# Substitutions in a minibinder against a Sphaerochaeta halotolerans cupin

The target is a cupin domain-containing protein from Sphaerochaeta halotolerans.

Target sequence: MAPGVSRRVLSHTSELMLVEVTFASGAVVPAHSHPHQQISYIKSGRFSFTNNGEEVVADPSDSLVFPSNVEHGVTCLENGVVLDCFTPAREDFL

Starting binder: MEEEEESSSDDSDEDLEELQEQFEIIQEALDAMEENLKENADKLSPESRANFEKILRAMRKFLAKQREKLEAAAAASGG

Modelled complex:
């Protein structure tokens, strides 16, 4: 896990995984990709996401979609919590 | 000393609280994501939209099962 980033798998089936990710301000998850489709819901805080190099600032109640294999990353601007939803489940998190 | 642990294997306050917490987290997220999809459908490719809808469908299915568990737990009063 990246410094200042922690995660907890809330629930999963073979087709869906729900992950609660807690960020400290300034924490960075470098740009990466994976075959799992992802929606990130901002529960609290403030974040700068990259999506194929394009930056988008996300506030509470925003959601962002990352299709399969899209390169994305995130920087936490104000400490908070993101709910990541994956389909299929990220078995590498288990 | 008041420990209200009536039926830990069938029905317990800890299990109900956990189910309720998960339900609230997922329900809030689902509501926000549905609104976000509605507002942003034009910006999504057909593939991305279909995948977004697949995730929402899975969340609704999971949430419906959790609601059934909550209702069953609430109805399972010692009568």

All structures and binding effects described here are computed predictions, not experimental measurements.

## Variant 1

The binder receives E21A and A29S in helix 1 and F62Y in helix 2. The starting design, its parent, has no reliable placement on the target, so the original residues have no assignable contacts. The result is a predicted loss, and the variant is equally hard to place.

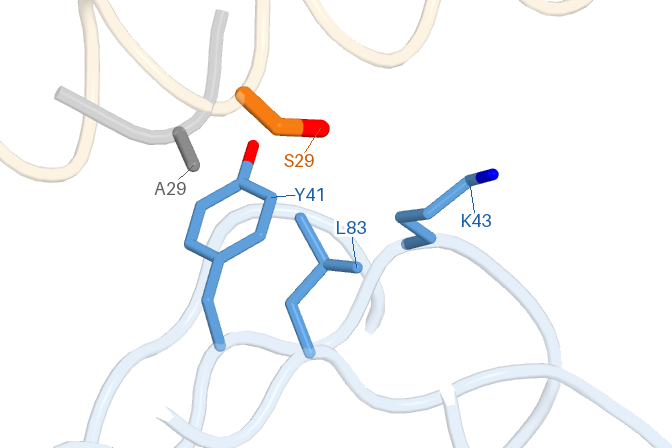
A29S near target Y41, K43 and L83, with the old side chain gray, the new one orange and target residues blue. Only one of the repeated predictions is pictured each time, with dashes for its possible hydrogen bonds; the text follows the consensus of the predictions, so the two can differ.

## Variant 2

E21N, I55T and A58G alter the same unplaced parent. A predicted loss follows, again without a dependable pose. Threonine and glycine favor helices less than the residues they replace, which may contribute.

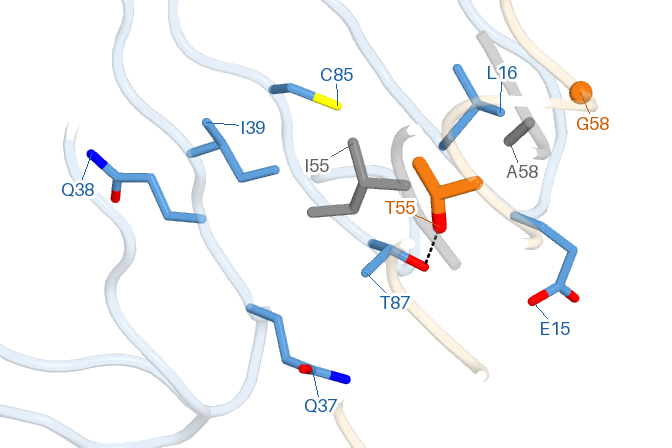
I55T and A58G near target E15, L16, Q37, I39 and T87.

## Variant 3

M33E changes helix 1, and S48M and N51Q change helix 2, all at positions without established partners. This is a predicted loss. The binding mode remains uncertain, so contacts cannot explain it.

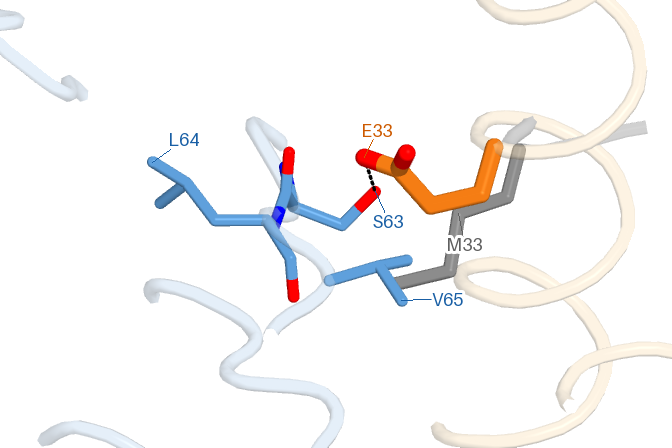
M33E near target S63, L64 and V65, with the old binder laid onto the new pose.

## Variant 4

S7E, in a loop, accompanies S48E and A58K in helix 2 of the still unplaced starting design. The combination gives a predicted gain and becomes the parent.

A defined interface appears. Binder E48 rests against target V65 and P67, while K58 lies along target E15, L16 and T87 and forms a salt bridge with E15. E7 has no lasting contact. The long helix 2 side chains plausibly fix the orientation, although neither is tested alone.

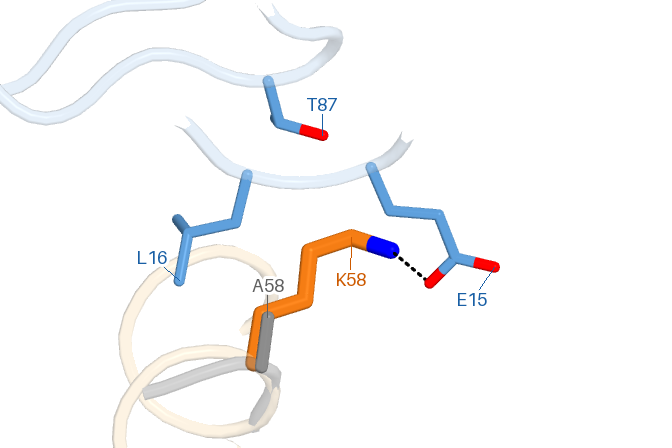
A58K with target E15, L16 and T87.

## Variant 5

The substitutions are A29V, I55T and F62L. In the parent, A29 meets target Y41, I55 nestles among target Q38, I39, C85 and T87, and F62 covers target S11 and L18. The variant shows a predicted loss and can no longer be placed reliably. A smaller, polar threonine may suit the partly hydrophobic site at 55 poorly.

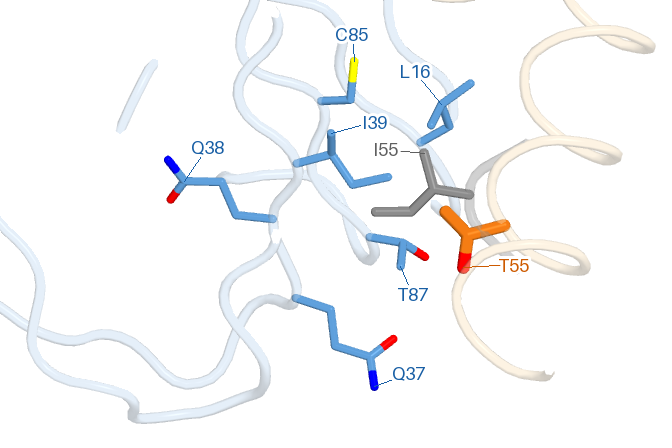
I55T near target Q38, I39, C85 and T87, with the variant laid onto the parent's pose.

## Variant 6

D11Q, Q22H and E35R all fall in helix 1. Only Q22 engages the target, touching L10 and hydrogen-bonding to its backbone. A large predicted loss results. The pose becomes uncertain, and the parent's contacts do not identify the cause.

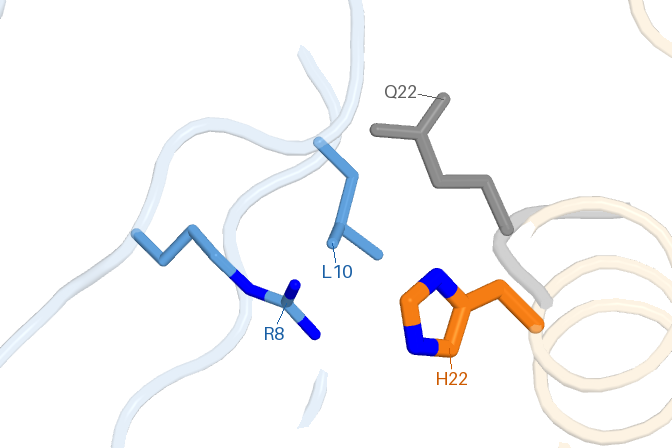
Q22H near target R8 and L10, with the variant laid onto the parent's pose.

## Variant 7

Q22H is now paired with I25T and N51A. Binder Q22 bonds to the target L10 backbone, I25 leans on target K43, and N51 hydrogen-bonds to target Q37. The predicted loss is large, and no trustworthy pose remains. Disturbing contacts on both helices at once may be too much for this parent.

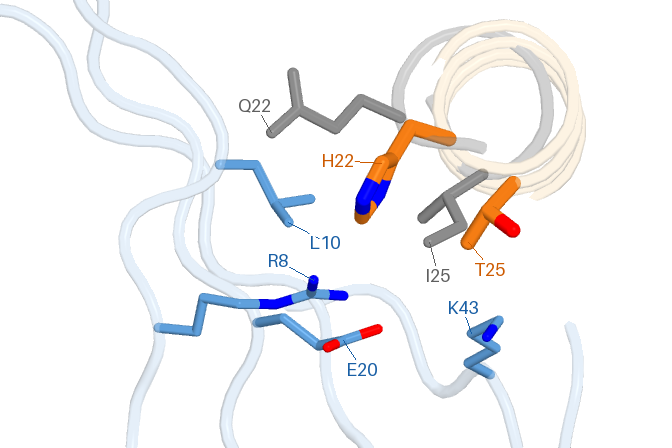
I25T and Q22H near target R8, L10, E20 and K43, with the variant laid onto the parent's pose.

## Variant 8

Helix 2 receives K54D, R57E and F62L. K54 touches target T87, R57 has no steady partner, and F62 sits on target S11 and L18. Together they yield a predicted gain, and this variant becomes the parent.

L62 keeps both partners and adds target L16, while D54 only grazes target Q37 and T87. Binder M33 reaches target C85, and K58 trades its E15 salt bridge and T87 packing for a hydrogen bond to T87. Leucine may fit the target's leucine pair well, but F62L also occurs in variant 5, and the added negative charge could matter too.

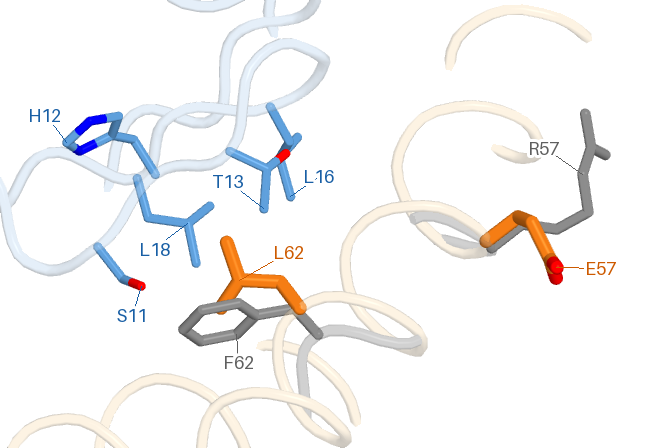
F62L and R57E with target S11, T13, L16 and L18.

## Variant 9

M33F and K58R enlarge two interface residues. M33 contacts target I39, Y41 and C85, and K58 lies against target E15 and L16 while bonding to T87. The outcome is a large predicted loss, with no dependable pose. A rigid ring or a broad guanidinium group may not fit where a slender, flexible chain does.

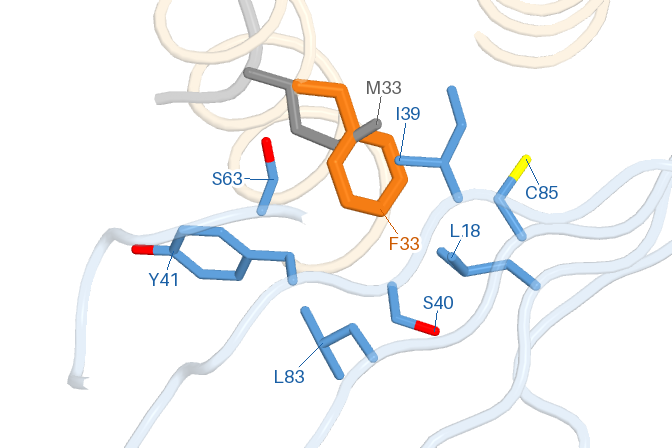
M33F with target I39, Y41, S63 and C85.

## Variant 10

Q22H, I25T and E35R are combined. Binder Q22 and I25 both touch target L10, Q22 also bonding to its backbone, and E35 has no regular partner. This produces a predicted loss.

H22 preserves the glutamine's interactions, and R35 stays unengaged. T25 leaves L10 to hydrogen-bond with target K43, and binder E48 loses target P67. The new polar bond perhaps fails to repay the lost hydrophobic contact.

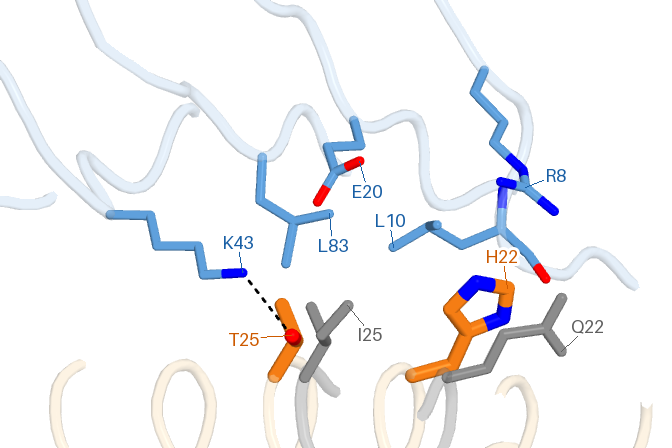
I25T and Q22H with target R8, L10, E20 and K43.

## Variant 11

This variant carries A32G, N36K and K61V. A32 rests on target Y41, N36 hydrogen-bonds to target S63 and the S61 backbone, and K61 skims target E15. The model returns a predicted loss.

K36 still touches S63 but makes neither bond, G32 only brushes Y41 and S63, and V61 has no steady contact. Binder I25 gains target L83, but Q22 loses its backbone bond and I55 leaves target C85. The short amide at 36 probably offers a bonding geometry that lysine cannot match.

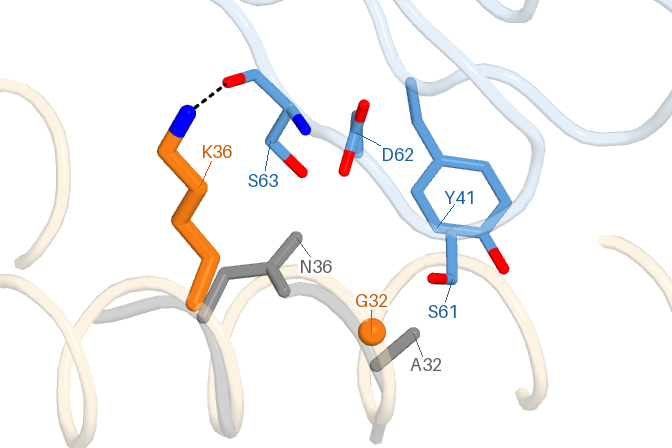
N36K and A32G with target Y41, S61, D62 and S63.

## Variant 12

A29E replaces an alanine against target Y41, and K65L a lysine with no persistent contact. The pair brings a predicted loss.

E29 exchanges Y41 for target L83 and K43, forming a salt bridge with the lysine, and L65 grazes target T13. Binder Q66 gains a bond to target S11, but E47 and E48 lose target P67, and N36 fits less closely against target S63. The larger residue at 29 may unseat these distant contacts.

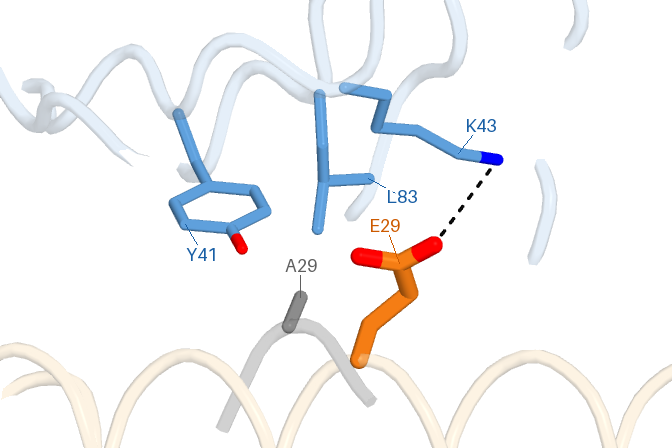
A29E with target Y41, K43 and L83.

## Variant 13

I25T, I26V and A32G shorten helix 1 side chains that touch target L10, L18 and Y41, respectively. A predicted loss ensues.

T25 contacts target L10 and L83, V26 retains L18, and binder I55 gains target L16, but G32 scarcely reaches Y41. Most partners survive, so reduced nonpolar surface and the flexibility of glycine are plausible causes.

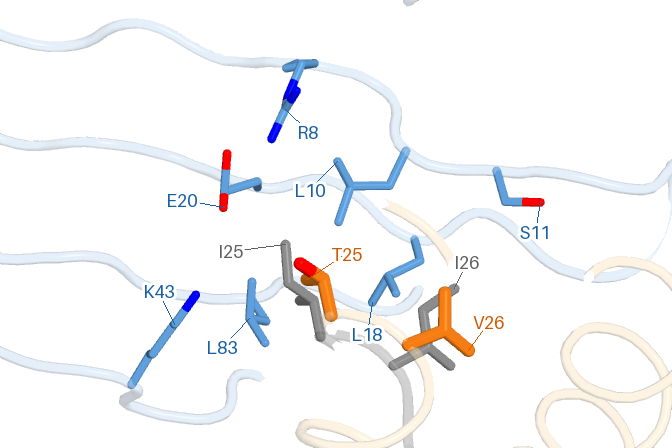
I25T and I26V with target L10, L18, K43 and L83.

## Variant 14

E21A, A32L and L62V are introduced together. E21 forms a salt bridge with target R8, A32 meets target Y41, and L62 spans target S11, L16 and L18. The variant registers a predicted loss.

The binder shifts. A21 loses the salt bridge, L32 stays on Y41, and V62 touches target E15 and L16. Helix 1 picks up target S11 and T13 but gives up the Q22 bond to L10, the I26 contact with L18 and the A29 contact with Y41. Losing the charge pair and shortening residue 62 may together let it slide.

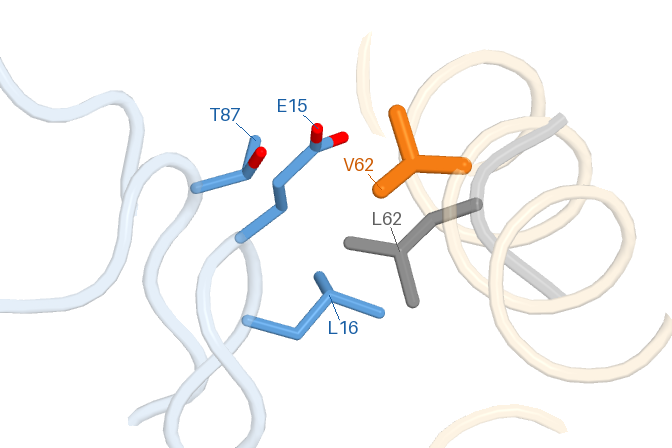
L62V with target E15, L16 and T87, with the old binder laid onto the new pose.

## Variant 15

D11Q changes a residue without steady contacts. N51A replaces one that hydrogen-bonds to target Q37 and touches target P67. The result is a predicted gain, and both substitutions pass into the parent.

Q11 remains unengaged. A51 still touches Q37, while binder D54 takes over the hydrogen bond and I55 moves against Q37, leaving target C85. Binder Q66 also bonds to target S11. Alanine may allow a closer approach when D54 can satisfy Q37, an option absent in variant 7.

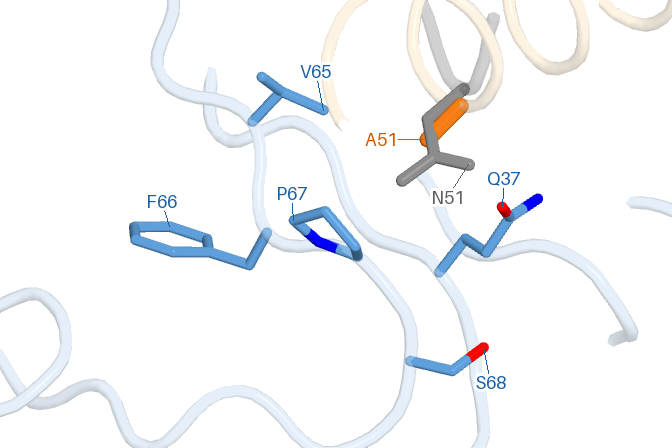
N51A with target Q37, V65 and P67.

## Variant 16

Helix 1 receives Q22H, A32I and M33L. Q22 bonds to the target L10 backbone, A32 touches target Y41, and M33 contacts target I39, Y41 and C85. A predicted gain makes this variant the parent.

H22 keeps the backbone bond, I32 extends from Y41 to target S61, and L33 holds I39 and Y41 without C85. Binder N36 and F52 pack less closely on target S63. Better hydrophobic coverage of Y41 is a likely reason, though no substitution is isolated. Q22H, also present in earlier predicted losses, may simply be tolerated.

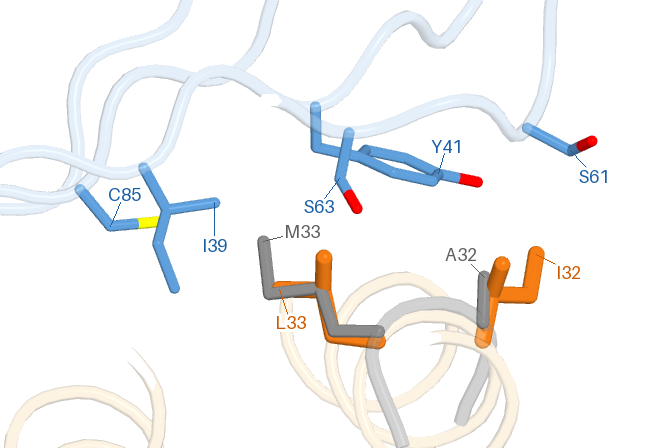
M33L and A32I with target I39, Y41, S61 and C85.

## Variant 17

E47L, A51P and F52W alter helix 2, where E47 touches target P67, A51 meets target Q37, and F52 lies on target I39 and V65. They cause a large predicted loss.

L47 hardly reaches P67, while P51 adds target V65 and W52 adds target S63. In helix 1, I25, A29 and I32 lose target K43, Y41 and S61, respectively. Proline may distort helix 2, and the bulky tryptophan may pry helix 1 away.

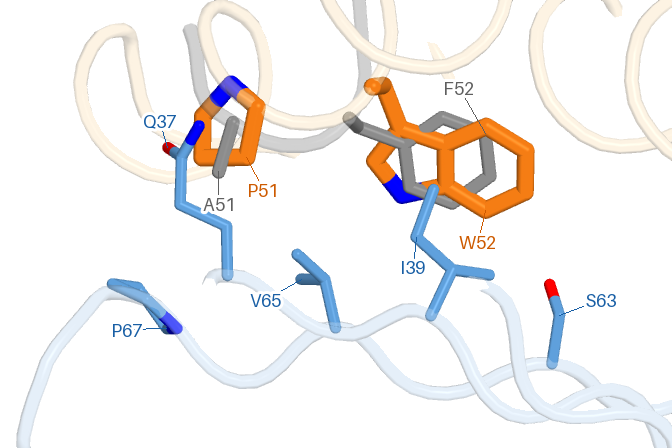
F52W and A51P with target Q37, I39, V65 and P67.

## Final design and interface requirements

Variant 16 is the best design, with a confidently modelled interface and a large predicted gain over the start. It carries S7E, D11Q, Q22H, A32I, M33L, S48E, N51A, K54D, R57E, A58K and F62L.

Final binder: MEEEEEESSDQSDEDLEELQEHFEIIQEALDILEENLKENADKLSPEERAAFEDILEKMRKLLAKQREKLEAAAAASGG

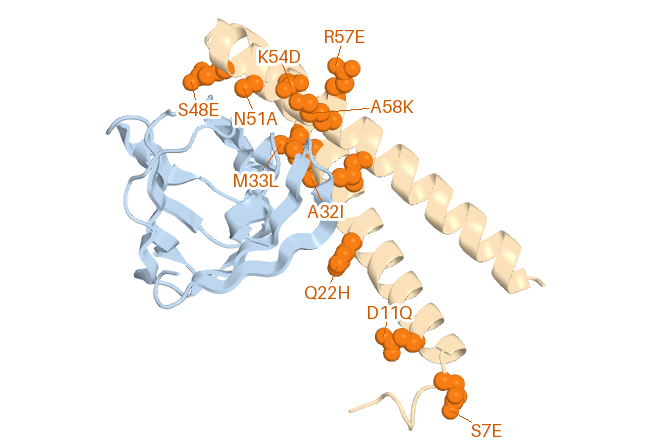
The final complex, with the target pale blue, the binder pale orange and side chains that differ from the start as orange spheres.

The predictions favor two helices laying mostly aliphatic side chains across the target's strands. Binder I25, I26, M59 and L62 cover the patch formed by target L10, L16 and L18. I32 and L33, beside a small A29, surround target Y41, while F52 and I55 cover target I39 and its neighbors.

Polar residues complete the predicted interface: binder E21 pairs with target R8, H22 bonds to the L10 backbone, N36 to S61 and S63, D54 to Q37, K58 to T87, and Q66 to S11. Binder E47 and E48 rest on target P67, and alanine suits position 51 alongside D54.

The predictions disfavor combinations that put threonine at 25 or 55, glycine at 32, proline at 51, or bulkier residues at 29, 33, 52 or 58. The same holds for those that remove the E21 or N36 interactions or shorten L62. Because every variant changes several residues, these preferences remain inferences.